# Mutating an antibody Fv against a Paenibacillus thioredoxin family protein

Target, a thioredoxin family protein from Paenibacillus yanchengensis: MSVVVLTESNFYSTIGTGVALVDFWAPWCGPCLIQLDVTEELDTEMGDDVVFGKVNIDEELDFVIELGVNAIPTIIIFKNGQPVDTMSGILSKAVLKQKLDSYL

Starting Fv: VH: QVQLEQSGAEVKKPGSSVKVSCKASGPSFSLGLISWVRQAPGQGLEWMGRIIAYNGKANYAQKFQGRVTFTADKSTATSYMELRSLKSEDTAVYYCARPVEDSPFADMDVWGLGTTVTVSS VL: DIVMTQSPLSLPVIPGEPASISCRSSQSLVSRSGINYLDWYLQKPGQSPQLLIYLASRRASGVPDRFSGSGSGTDFTLTISRVEAEDVGVYYCLQNLPFSPYTFGGGTKLEIK

Predicted starting complex, target first:
Amino acid sequence: MSVVVLTESNFYSTIGTGVALVDFWAPWCGPCLIQLDVTEELDTEMGDDVVFGKVNIDEELDFVIELGVNAIPTIIIFKNGQPVDTMSGILSKAVLKQKLDSYL
Amino acid sequence: QVQLEQSGAEVKKPGSSVKVSCKASGPSFSLGLISWVRQAPGQGLEWMGRIIAYNGKANYAQKFQGRVTFTADKSTATSYMELRSLKSEDTAVYYCARPVEDSPFADMDVWGLGTTVTVSS
Amino acid sequence: DIVMTQSPLSLPVIPGEPASISCRSSQSLVSRSGINYLDWYLQKPGQSPQLLIYLASRRASGVPDRFSGSGSGTDFTLTISRVEAEDVGVYYCLQNLPFSPYTFGGGTKLEIK
Repeated sequence: MSVVVLTESNFYSTIGTGVALVDFWAPWCGPCLIQLDVTEELDTEMGDDVVFGKVNIDEELDFVIELGVNAIPTIIIFKNGQPVDTMSGILSKAVLKQKLDSYL
Repeated sequence: QVQLEQSGAEVKKPGSSVKVSCKASGPSFSLGLISWVRQAPGQGLEWMGRIIAYNGKANYAQKFQGRVTFTADKSTATSYMELRSLKSEDTAVYYCARPVEDSPFADMDVWGLGTTVTVSS
Repeated sequence: DIVMTQSPLSLPVIPGEPASISCRSSQSLVSRSGINYLDWYLQKPGQSPQLLIYLASRRASGVPDRFSGSGSGTDFTLTISRVEAEDVGVYYCLQNLPFSPYTFGGGTKLEIK
């Protein structure tokens, strides 16, 4: 199953329970495309235990600003609908896997 | 530290077309999103539109709709602005600009140096 | 198109004194979440424009803290708390509401008295 495309309308219902990783990106952001590949790989490996989503900031500009995202790429990990970790820049699969395991 | 390198000055006759290039280079060399802005001599800034290189989608200011075309070539990290049916009023410096990842909510953070286009009979 | 009106058109200042530039829009620039889509640019003599302020009040990277932006809705102000000689140039506001064509204000020339 692919990483879930998140918008304001489906965000909280999608990430409201359990552990979720959300990848904030824009189509013009080269480093974001690298980070999205990592997110897709993690979904393949951990998608039964963790919900993986992505938000295109250009399509959800007002919502993303409201969430407090100030740079891209940004990853936010949610536990039961609450943000528990916010990370900017490119992050390796190993680092993200370790962080996700710690929240499960 | 992305940089935008623009093509050189052009002198054109009324009725012709001009194609200005804008090449992205530097550590983050994705072309991304490019905005085009012009400035006639002694005048203010005028937004012409923007293009998203990823999908080729462009938006144009109403004044230029039908006369301007933006294109993007991801393989060369270069965007192009073509303005057709040139008039003397199109004499201006033409700028390209893009956002940066550290402040993604401002479309025009990094600017090219400008390309002077002179339209004279 | 959304019309952006700047005042004054010209602003002579003495170095060390404060300066204030007004920008008004023909339509509200505030979103339902309270976000104002208004940027400020400076074009120094002979240079390309440079971003100063985005989202009405956020300073761009490297911009001195003597520059501040304020306002909401239709009325916006750029304030320079203590003008320096390198601040001379033309200041432009820009509205960038999503899904609308962007428009610049007409400019305000800041110059040394």

The site includes the target's loop around P27, W28 and C29, a helical stretch from L61 to E66, the loop from V69 to I72, and E8. Binder residues carry HC or LC for heavy or light chain, and bare residue names belong to the target. Numbering is sequential along each chain.

All structures and binding effects here are computed rather than measured. Each variant is built on, and compared with, the best design so far, called the baseline.

## HC S30H + HC P99Y

HC S30 hydrogen-bonds to the backbone of W28, and HC P99 rests against that tryptophan. If both mutations are made, the binder is predicted to bind much worse. No reliable pose emerges, but two larger rings may crowd W28.

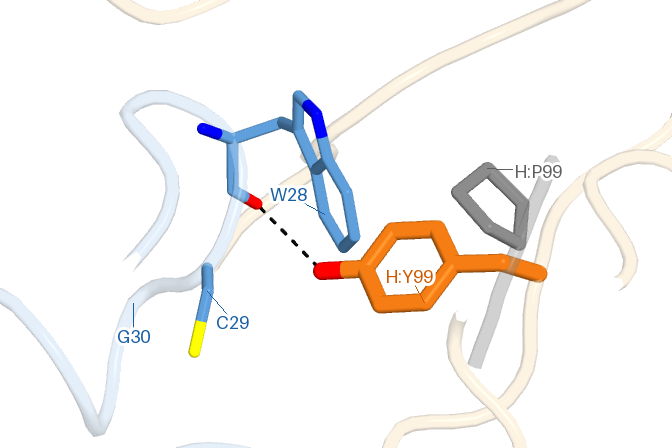
HC P99Y near W28, C29 and G30, with the old side chain gray, the new one orange and target residues blue. Each close-up shows one of several predicted models, with close polar atoms joined by dashes; the text follows the consensus of the predictions, so the two can differ.

## HC Y54L + LC R32Y + LC R58T

HC Y54 contacts P27, LC R32 forms a salt bridge with E8, and LC R58 hydrogen-bonds to N70. Quick pass on this trio: it seems to hurt predicted binding. The pose is uncertain, though tyrosine cannot replace the charge pairing with E8.

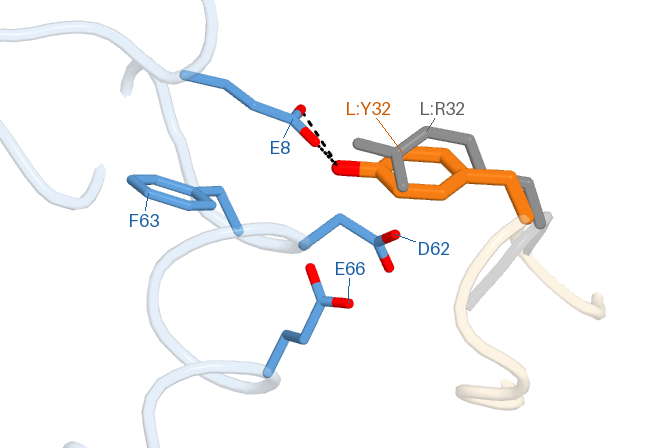
LC R32Y with E8, D62, F63 and E66.

## HC L31P + HC E101F

HC L31 has no steady target contact. HC E101 lies against W28, C29 and I72, with a backbone-to-backbone hydrogen bond to I72. This variant should, by prediction, bind more tightly than the baseline, and it is carried forward.

HC F101 keeps the backbone bond and contacts W28, C29 and the target's P31, while HC P31 makes no steady contact. Elsewhere, HC R50 gains a salt bridge with D58 and HC I52 reaches W28. A phenyl ring plausibly suits this nonpolar patch better than a carboxylate, although the proline may also contribute.

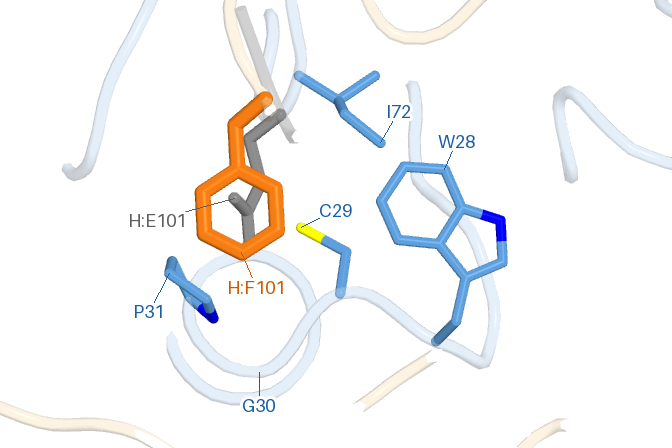
HC E101F with the target's W28, C29, G30, P31 and I72.

## HC N55M + LC Y37V

HC N55 only grazes P27, whereas LC Y37 contacts L61 and I65 and hydrogen-bonds to the D62 backbone. Against the target, this pair makes for a much worse predicted binder. The model cannot place it reliably. Valine lacks tyrosine's reach and hydroxyl, making it the likelier culprit.

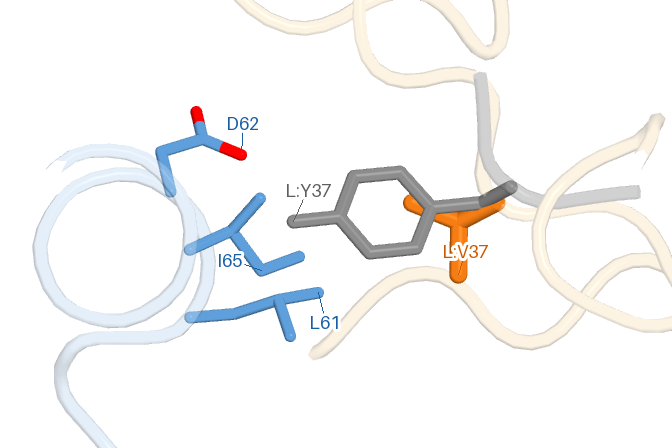
LC Y37V with L61, D62 and I65.

## LC I35T + LC Y37N + LC F99W

LC I35 and LC Y37 both cover I65, the tyrosine also meets L61 and D62, and LC F99 brushes D58 and E59. The likely computed effect is that binding gets much weaker. There is no dependable pose, but smaller polar side chains probably cover L61 and I65 poorly.

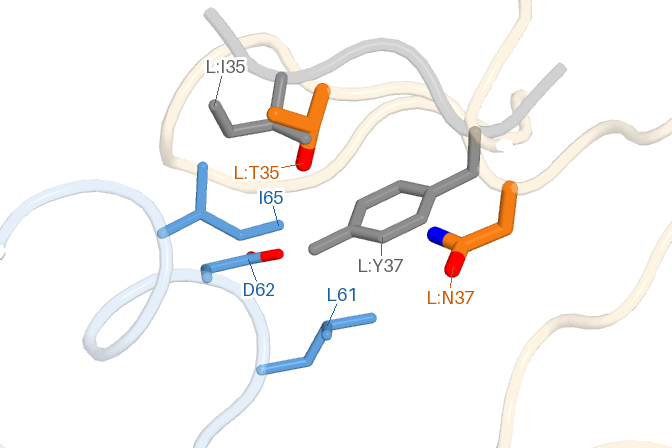
LC I35T + LC Y37N with L61, D62 and I65.

## HC P99F + HC F105V

HC P99 touches W28, and HC F105 nestles among L61, V64, I65, V69 and N70. With both mutations, the binder is expected to bind far worse, and its placement becomes unclear. Valine may underfill that hydrophobic patch, and losing the proline could reshape CDR-H3.

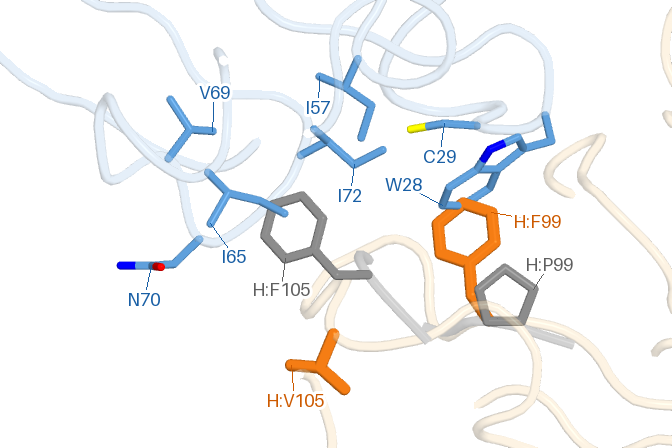
HC F105V + HC P99F, overlaid on the earlier pose, with W28, C29, I57, I65, V69, N70 and I72.

## HC G32S

HC G32 makes only marginal contact with W28. At a quick pass, serine here seems binding-neutral in the model, so the baseline stays. Its own contact remains marginal, while HC F101 gains contact with I72 and the HC R50 salt bridge with D58 disappears. Those changes may offset each other.

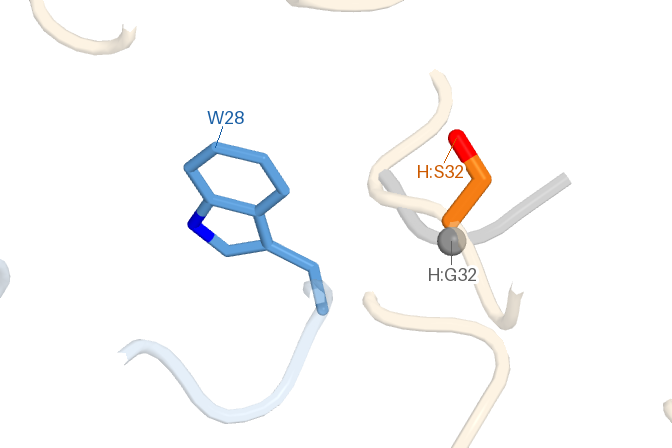
HC G32S beside W28.

## HC Y54F + HC P99G

HC Y54 sits against P27 and the target's L33, and HC P99 against W28. This variant is predicted to bind far less tightly than the baseline, with no trustworthy pose. Every variant replacing HC P99, whether larger or smaller, fares badly. That suggests its rigid ring matters, though each also carries another mutation.

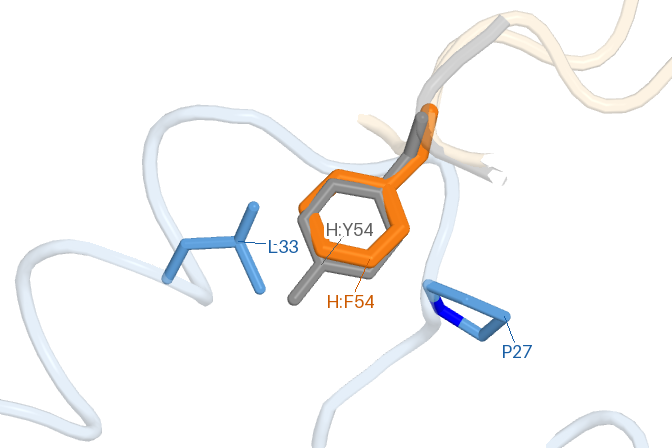
HC Y54F, overlaid on the earlier pose, with the target's P27 and L33.

## HC G32Y + HC Y54F + LC I35Y

HC G32 skims W28, HC Y54 meets P27 and the target's L33, and LC I35 covers I65. These mutations make for a far worse binder in the prediction, which settles on no clear pose. The new tyrosines may be too bulky, and the lost HC Y54 hydroxyl could matter too.

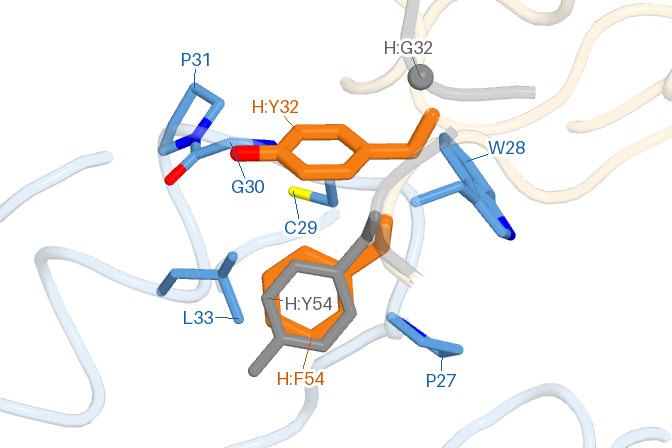
HC Y54F + HC G32Y, overlaid on the earlier pose, with the target's P27, W28, C29, G30, P31 and L33.

## HC L33Y + HC S103L + LC I35T

HC L33 leans on W28, HC S103 lightly touches N70, and LC I35 contacts I65. The expected effect is much weaker binding. Without a reliable pose, crowding at W28 and poorer coverage of I65 are only guesses.

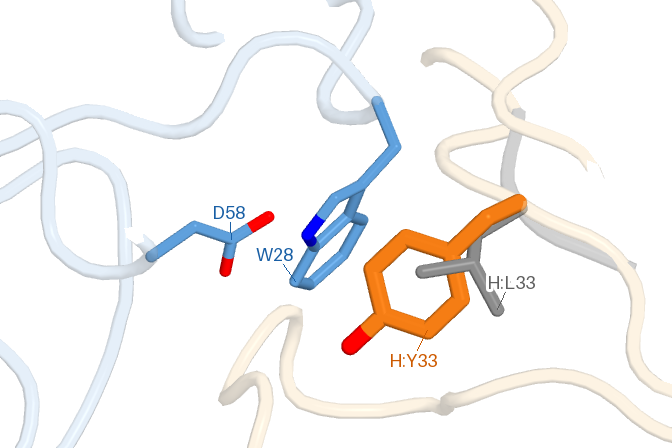
HC L33Y, overlaid on the earlier pose, with W28 and D58.

## LC L55V

LC L55 also rests on I65. If it becomes valine, the binder is predicted to bind much worse. No convincing pose remains, and this time a single mutation is responsible. Valine is still hydrophobic, but shorter and branched closer to the backbone, so it probably cannot reach I65 properly.

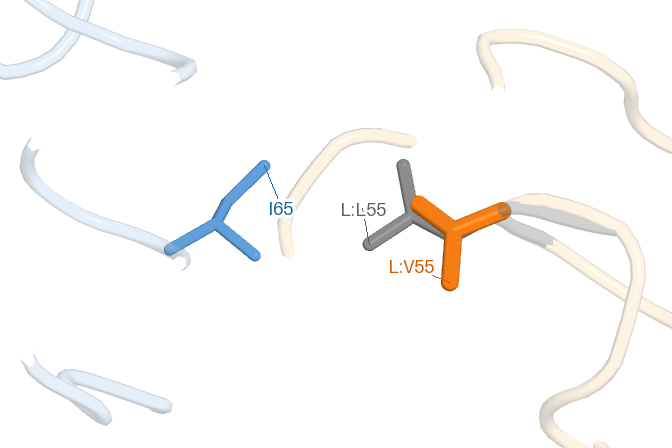
LC L55V, overlaid on the earlier pose, beside I65.

## LC S33H

LC S33 hydrogen-bonds to D62 and E66. Quick pass on histidine: it seems to help modelled binding, and it joins the baseline. LC H33 hydrogen-bonds to E8 and lies against E8, D62 and E66. The imidazole likely bridges more of this acidic cluster than serine can while remaining a hydrogen-bond donor.

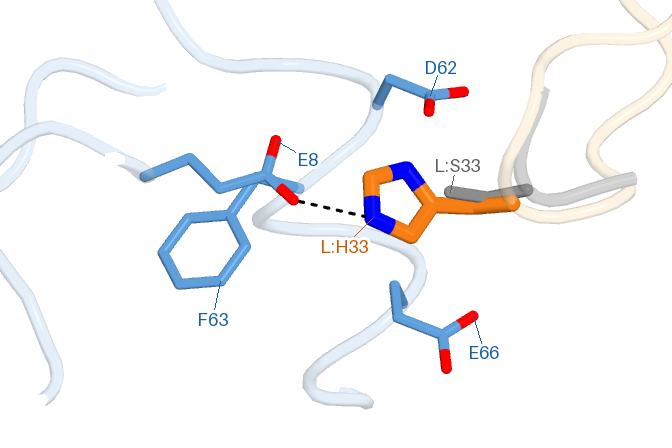
LC S33H with E8, D62, F63 and E66.

## HC S103F + LC S31L + LC Y37L

HC S103 grazes N70. LC S31 and LC Y37 both hydrogen-bond to D62, and the tyrosine also covers L61 and I65. Computationally, this variant should bind far less tightly than the baseline. Its pose is unresolved, but leucine side chains cannot donate hydrogen bonds, so D62 probably loses its partners.

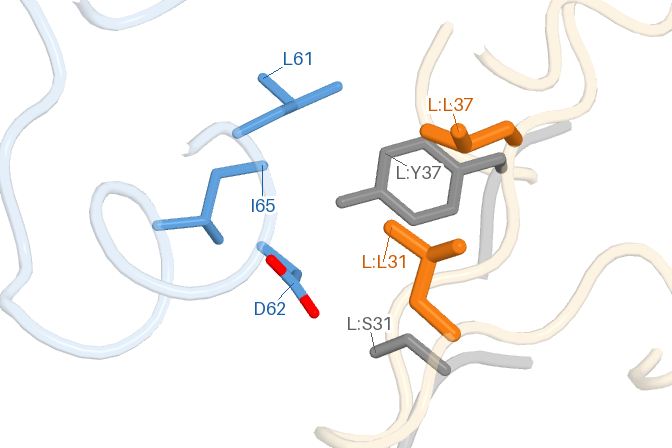
LC Y37L + LC S31L with L61, D62 and I65.

## HC G32S + HC I52L + HC A53S

HC G32 brushes W28, HC I52 contacts P27 and W28, and HC A53 has no steady target contact. Together, the mutations make for a better predicted binder and become the baseline.

The new residues' own contacts are essentially unchanged. Around them, HC P31 gains W28, HC F101 gains I72, and HC Y54 shifts from W28 and G30 toward P27. The HC R50 salt bridge with D58 is lost. Since HC G32S alone looks neutral on an earlier baseline, the gain may come from the other mutations or the combination subtly reseating the loops.

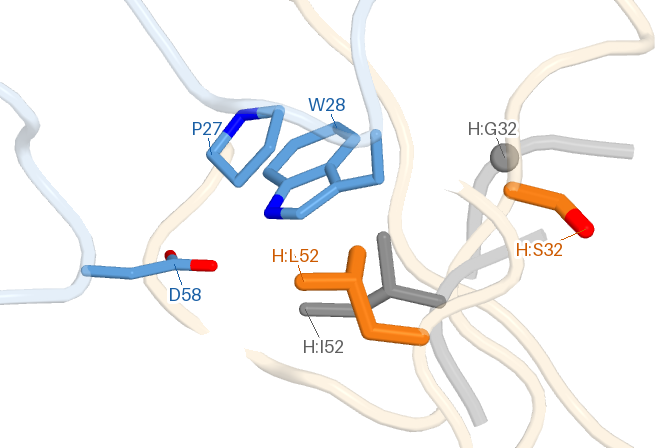
HC I52L + HC G32S with P27, W28 and D58.

## HC D102N

HC D102 sits at the fringe of N70 and A71. The likely effect of asparagine, as modelled, is weaker binding. The local contacts stay faint, yet LC I35 loses contact with D62 and LC Y37 loses its bond to the D62 backbone. The aspartate may help position the loops, but the contacts do not show how.

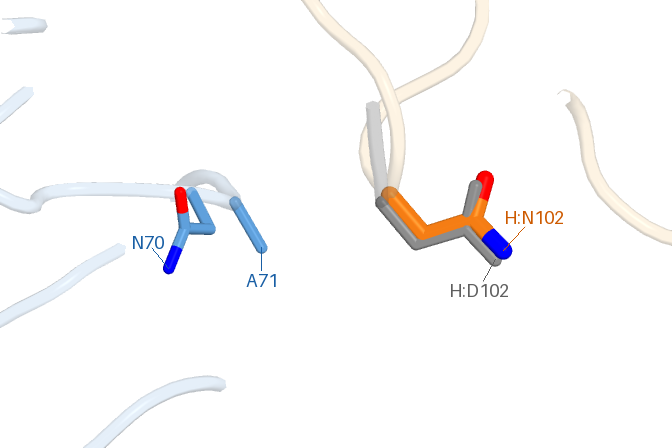
HC D102N with N70 and A71.

## The final design

The best design carries HC L31P + HC G32S + HC I52L + HC A53S + HC E101F + LC S33H. It is predicted to bind far better than the starting Fv, with moderate confidence in the interface.

Final sequence: VH: QVQLEQSGAEVKKPGSSVKVSCKASGPSFSPSLISWVRQAPGQGLEWMGRILSYNGKANYAQKFQGRVTFTADKSTATSYMELRSLKSEDTAVYYCARPVFDSPFADMDVWGLGTTVTVSS VL: DIVMTQSPLSLPVIPGEPASISCRSSQSLVSRHGINYLDWYLQKPGQSPQLLIYLASRRASGVPDRFSGSGSGTDFTLTISRVEAEDVGVYYCLQNLPFSPYTFGGGTKLEIK

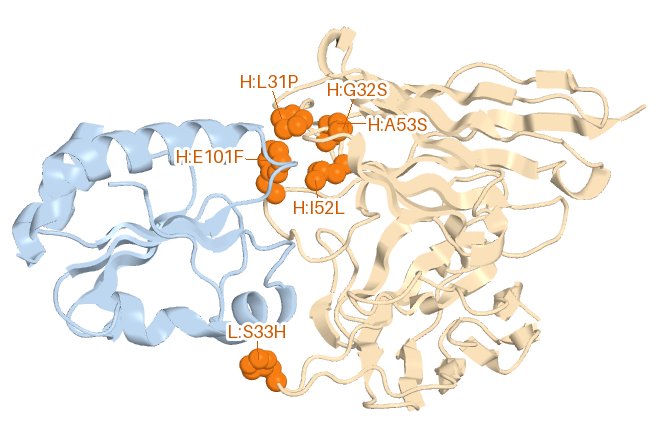
The final complex, with the target pale blue, the binder pale orange and side chains that differ from the start as orange spheres.

## What this target wants

The predictions favor close nonpolar packing around P27 and W28, supplied by HC P31, HC L33, HC L52, HC Y54, HC P99 and HC P104. They favor an aromatic HC F101, whose backbone bonds to I72. The hydrophobic face around I65 is covered by HC F105, LC I35, LC Y37 and LC L55, the last preferring leucine to valine.

The acidic cluster of E8, D62 and E66 favors hydrogen-bond donors and positive charge, provided by LC S31, LC R32, LC H33 and the LC Y37 hydroxyl.

The predictions argue against shortening LC L55 or neutralizing HC D102 to asparagine. Less directly, because those mutations come in groups, they also discourage replacing HC P99 or LC Y37, shrinking HC F105, or stripping D62 of its polar partners.